User: The target is an endolysin.

Target sequence: MIKRQSVAGIGVSAALLIAVLQFEGYTDKAVIPVPGDVPTIGAGRTEGVKLGDKTEPVREMVFLLNNLENKYARKIRECIHVPLHVYEFDAYVSLSYNIGTSAFCKSTLVKKLNAGDYAGACQQILVWDKFKGKPLRGLTVRRQEEYAKCLNSAD

Starting minibinder: LSKKEKKKRRKELIKELRKKYKELKKAFDKNDEKEFLIVFKDVMDILEEISQNDPDHDNPSPSKRKLLNKVWDLIMKLIERFKANQ

The two are predicted to dock like this:
Amino acid sequence: MIKRQSVAGIGVSAALLIAVLQFEGYTDKAVIPVPGDVPTIGAGRTEGVKLGDKTEPVREMVFLLNNLENKYARKIRECIHVPLHVYEFDAYVSLSYNIGTSAFCKSTLVKKLNAGDYAGACQQILVWDKFKGKPLRGLTVRRQEEYAKCLNSAD
Amino acid sequence: LSKKEKKKRRKELIKELRKKYKELKKAFDKNDEKEFLIVFKDVMDILEEISQNDPDHDNPSPSKRKLLNKVWDLIMKLIERFKANQ
Repeated sequence: MIKRQSVAGIGVSAALLIAVLQFEGYTDKAVIPVPGDVPTIGAGRTEGVKLGDKTEPVREMVFLLNNLENKYARKIRECIHVPLHVYEFDAYVSLSYNIGTSAFCKSTLVKKLNAGDYAGACQQILVWDKFKGKPLRGLTVRRQEEYAKCLNSAD
Repeated sequence: LSKKEKKKRRKELIKELRKKYKELKKAFDKNDEKEFLIVFKDVMDILEEISQNDPDHDNPSPSKRKLLNKVWDLIMKLIERFKANQ
């Protein structure tokens, strides 16, 4: 139970989906979360979203489940070449949902992780706390919680 | 994989979802977080299969929508319970 395992065997858990909902919150109408951001709806969904769009909770839960598995978790499994604890995988999927899979996979985090520097990789979560070059407190708080998850020290 | 078989499977999935909702609510009422997450995993699997097998998933019937909203309400209540315990 406490061993790292191949990322091919780690799926999207109920706990991960709930954690992402906690971080992203929920809106049934498209909003711009901070000035200069893109239209966002549901639980942080941005692809193809326009102001004026409306949704409902069940639809967005299915979107979130499908996106976490088929876009984010899948892409992470492609760029992470070392075994993980489930809680490390969850932290990295949560981070990549916020920053994007391309940025995640090209990051110093993934370079350290694939070199076997697990602690250094977890610390790299904390550097992703800026929006358009400026620190954003909401990102800083989220990164600290994702970091704690990565260390298995959350709550 | 015929149209008739897909329709029968969708009806079975809704029945399973109703059963899992009752289990989910029992776990929530008992404050049994471990059991809640186990049952919710089953709910996630059912929702995924419904999405793959039901072209009308985005426009569910009123009774199906009511059931799915009940599942959503429990999830949101659980999240609020977690926040209150922090």

Reply: All structures and binding effects here are computed predictions, not measurements.

User: What does M44F do to the starting design?

Reply: It weakens the modelled interaction. Met44, on the binder's second helix, lies against target Ser13, Ala14, Leu17 and Leu65. The variant cannot be placed reliably, but a rigid ring may fit poorly where flexible methionine can adapt.

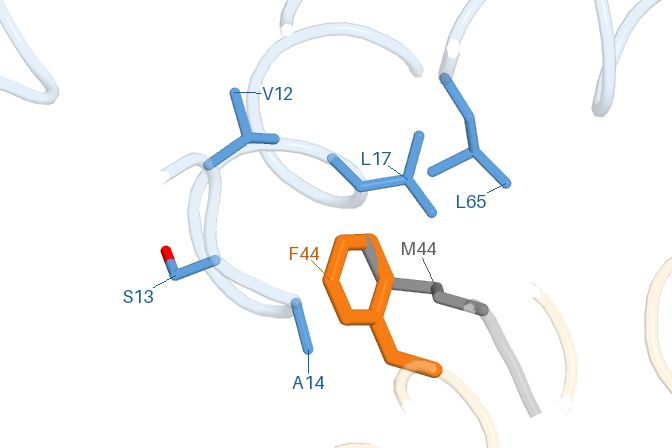
M44F is shown near target Ala14, Leu17 and Leu65, with the old side chain gray, the new one orange and target residues blue. Throughout, dashed lines are the polar contacts of just the one model drawn; the text goes by what most predictions agree on, which may be fewer bonds.

User: How about I79Q, on the third helix?

Reply: Predicted binding is weaker. Binder Ile79 nestles against target Ile18, Leu21 and Gln22. Polar glutamine probably suits this largely greasy patch less well, though its own position is uncertain.

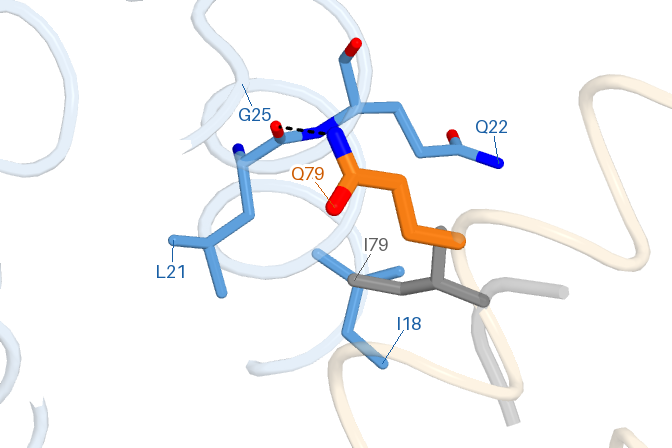
I79Q appears with target Ile18, Leu21 and Gln22.

User: And M44Q?

Reply: The calculation disfavors it and finds no dependable binding arrangement. Glutamine is flexible but would bring an amide beside target Leu17 and Leu65. Together with M44F, this suggests the site needs both pliability and nonpolar character.

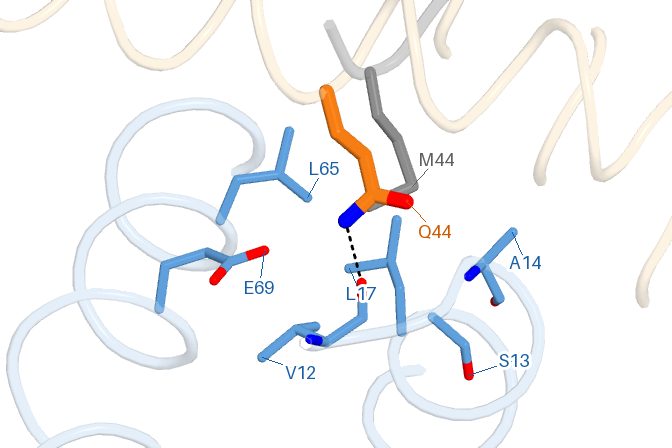
M44Q is drawn beside target Ser13, Leu17 and Leu65.

User: What happens with W72F?

Reply: It is predicted to bind worse. Trp72, on the binder's third helix, spans target Leu21, Tyr26, Pro57 and Met61. The new contacts are uncertain, but a smaller ring plausibly cannot cover that surface.

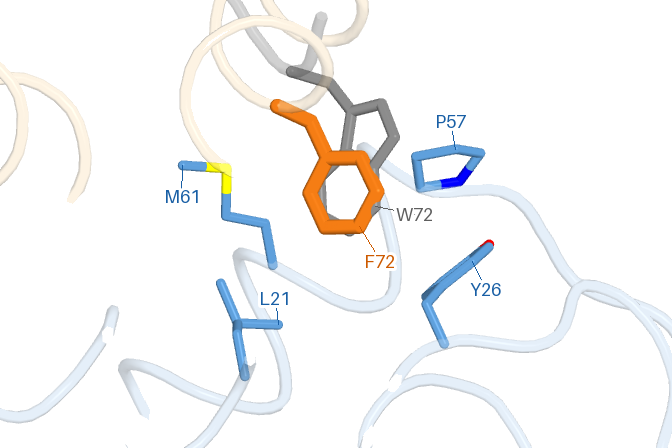
W72F is shown among target Leu21, Tyr26, Pro57 and Met61.

User: What about K41R/R65E?

Reply: The modelled interaction gets weaker, with no trustworthy placement. Binder Lys41 only grazes target Ala14, whereas binder Arg65 forms a salt bridge with target Glu56. Glutamate could turn that attraction into repulsion, but this trial does not separate the mutations.

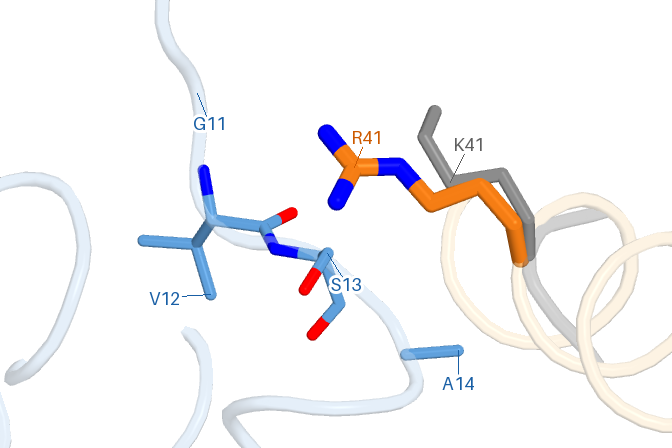
K41R, overlaid on the earlier design's pose, appears near target Val12, Ser13 and Ala14.

User: How does L37F fare?

Reply: It is disfavored by the calculation. Leu37, on the binder's second helix, rests on target Ala14 and Ala15. Such small residues allow a close approach that a bulky ring might obstruct, although the variant's geometry is unresolved.

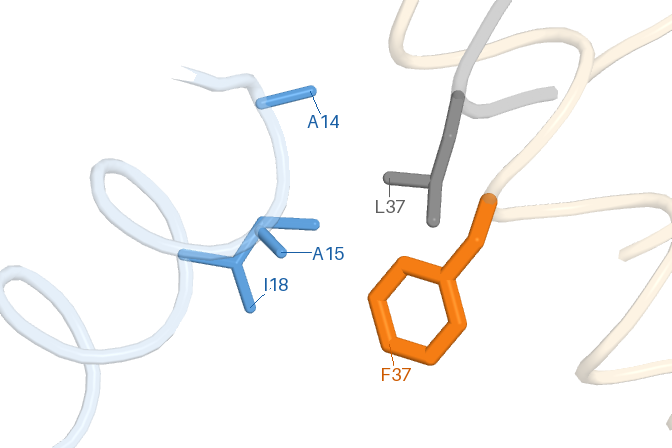
L37F is drawn with target Ala14, Ala15 and Ile18.

User: And E48D?

Reply: Predicted binding weakens, so the starting sequence remains the working design. Glu48, on the binder's second helix, only brushes target Leu65 and Asn66. Aspartate keeps the charge with less reach, but the variant has no reliable placement, and those faint contacts do not explain the result.

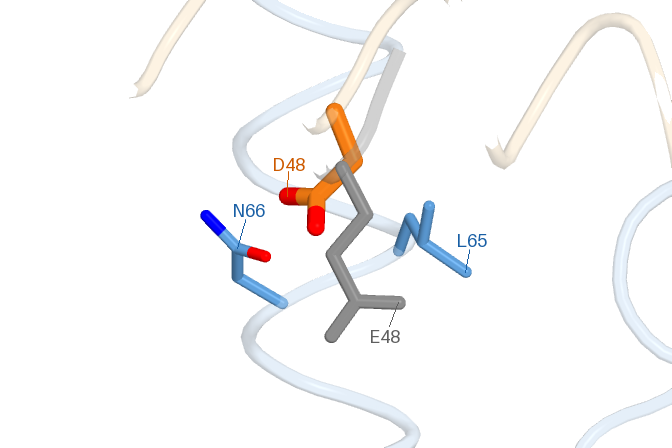
E48D appears beside target Leu65 and Asn66.

User: What does L78F do?

Reply: The modelled interaction gets stronger, and this becomes the working design. On the binder's third helix, Leu78 hardly reaches target Ile18, while Phe78 settles against it, probably burying more nonpolar surface. Binder Met44 also trades target Ala14 for Met61, and binder Glu48 gains packing against target Leu65.

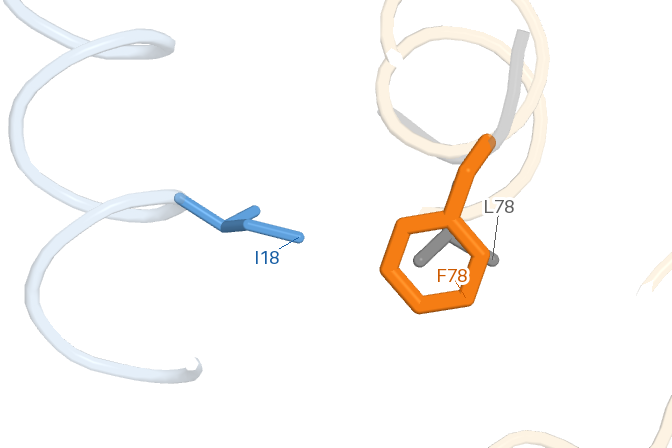
L78F is shown with target Ile18.

User: How about R10V, on the first helix?

Reply: It is predicted to bind worse than the working design. Neither arginine nor valine holds a steady target contact here. Binder Leu47 loses contact with target Val58, but the link to this mutation is unclear.

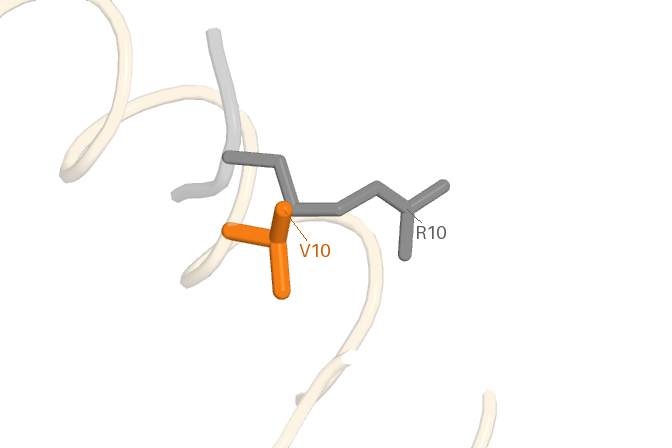
R10V is shown with no target residue close enough to draw.

User: And K41V?

Reply: Predicted binding is far weaker. Lys41, on the binder's second helix, only skims target Val12 and Ala14, which does not explain so large an effect, and the variant cannot be positioned with confidence. Losing the charge or reach may matter, as may valine's poor fit to a helix.

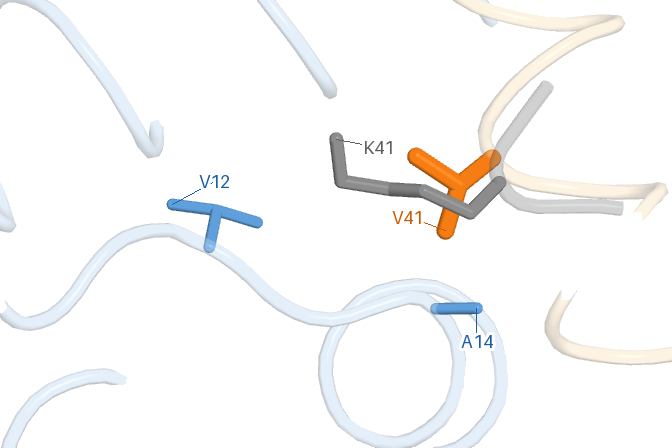
K41V appears near target Val12 and Ala14.

User: What happens with H57F?

Reply: It is predicted to bind far better and joins L78F in the working design. His57, in a binder loop, has no lasting target contact, whereas Phe57 lies against target Val58, Arg59 and Val62. The more hydrophobic ring seems to anchor the loop on these valines.

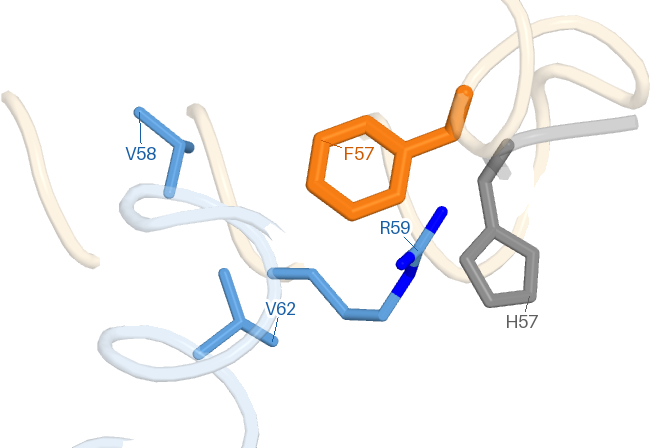
H57F is drawn with target Val58, Arg59 and Val62.

User: What about F40L/F82L?

Reply: The calculation favors the pair, and both are carried forward. On the binder's second helix, Leu40 keeps Phe40's contacts with target Ala14, Leu17 and Ile18. On its third, Phe82 rests against target Gln22, while Leu82 only grazes that residue and Ile18.

Elsewhere, binder Lys41 gains a hydrogen bond to the target's Val12 backbone, and binder Met44 picks up target Val12 and Ser13 while leaving Met61. Binder Leu37 and Leu47 lose target Ala15 and Val58, respectively. Smaller side chains may let the helices resettle, but neither mutation can be credited alone.

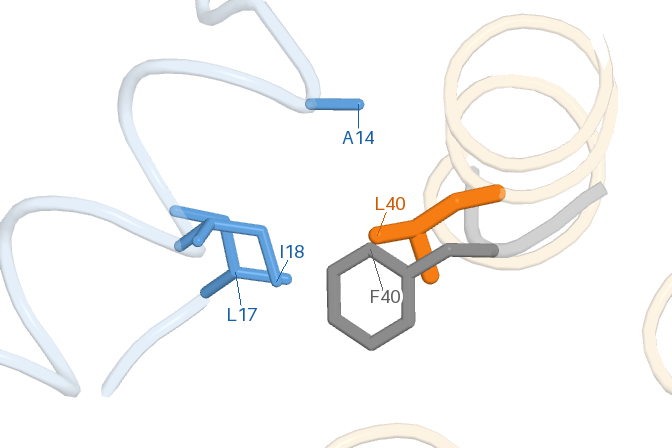
F40L is shown against target Ala14, Leu17 and Ile18.

User: How does Q52D fare?

Reply: Predicted binding is about the same, so the working design stays. Gln52, on the binder's second helix, scarcely meets target Asn70, and aspartate makes no steady contact, suggesting a peripheral position.

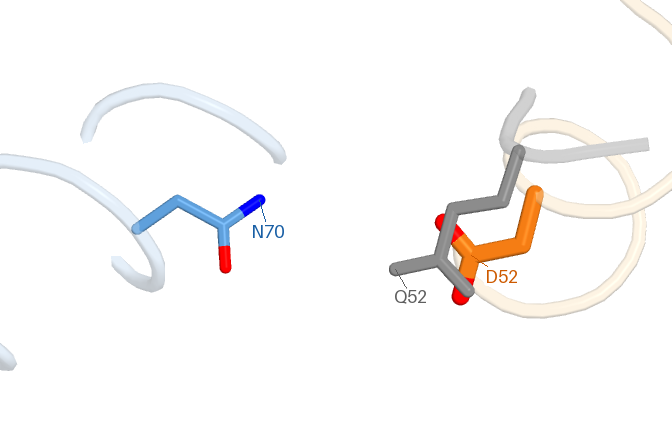
Q52D appears with target Asn70.

User: And E48V?

Reply: The modelled interaction is essentially unchanged, and the mutation is not kept. Binder Glu48 now lies against target Glu69 and hydrogen-bonds to Asn70, while valine merely brushes target Leu65. Removing a negative charge near target Glu69 might offset the lost bond. E48D retains that charge, though it belongs to an earlier design.

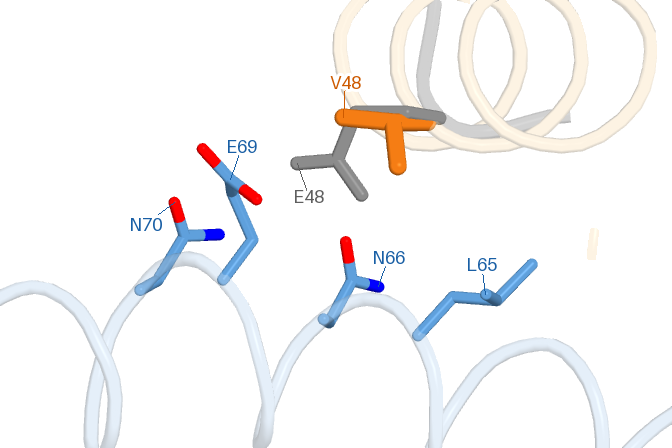
E48V is drawn near target Leu65, Glu69 and Asn70.

User: What does S51A/Q52M do?

Reply: The pair is predicted to bind about as well, and neither mutation is kept. Binder Ser51 hydrogen-bonds to target Asn66, whereas alanine lacks the hydroxyl and only skims target Val62. Binder Met52 loses glutamine's faint touch on target Asn70, and binder Glu48 gains packing against target Leu65. These changes may be minor or may cancel.

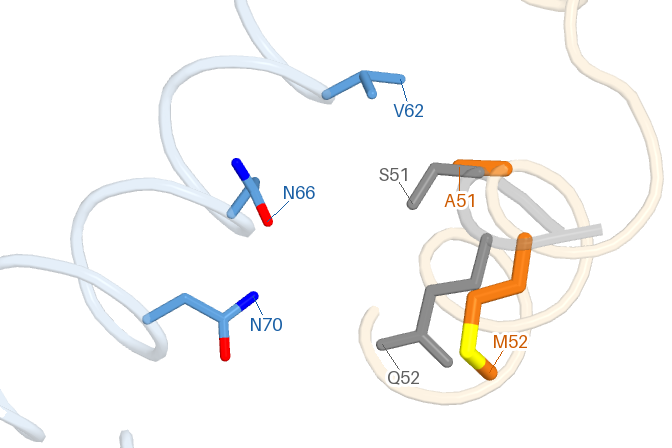
S51A/Q52M is shown with target Val62, Asn66 and Asn70.

User: Which design ranks best overall?

Reply: The one carrying F40L/H57F/L78F/F82L, which has a confidently modelled interface and is predicted to bind far better than the start.

Its sequence: LSKKEKKKRRKELIKELRKKYKELKKAFDKNDEKEFLIVLKDVMDILEEISQNDPDFDNPSPSKRKLLNKVWDLIMKFIERLKANQ

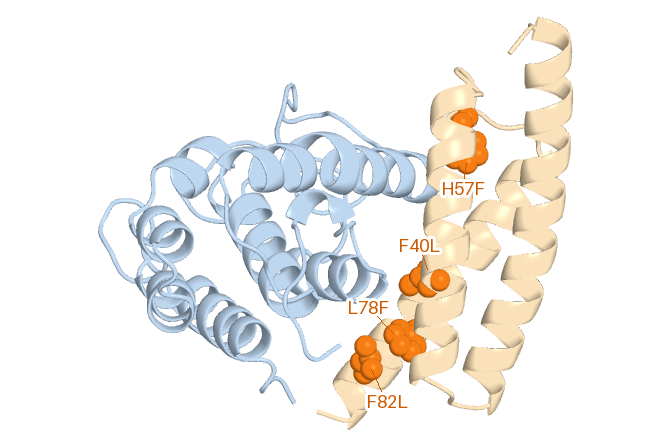
The final complex shows the target in pale blue and the binder in pale orange, with side chains that differ from the start as orange spheres.

User: What does this target want from a binder?

Reply: The predictions favor well-fitted hydrophobic coverage of its helices. Around target Ala14, Leu17, Ile18 and Leu21, that means aliphatic Leu37 and Ile79, flexible Met44 and aromatic Phe78 on the binder, plus Leu40, which is supported only together with Leu82. Binder Trp72 supplies a broad ring between target Leu21 and Met61. Along target Val58 to Leu65, binder Leu47 and Leu68 add nonpolar contact, and a loop phenylalanine at binder position 57, against target Val62, is strongly favored.

Among polar contacts, the predictions favor keeping binder Lys41, which reaches target Glu69 and the Val12 backbone, and probably binder Arg65, opposite target Glu56. Binder positions 48, 51 and 52 tolerate some changes.

On the binder, the calculations argue against phenylalanine at 37 or 44, glutamine at 44 or 79, a smaller ring at 72, valine at 10 or 41, aspartate at 48, and the K41R/R65E pair.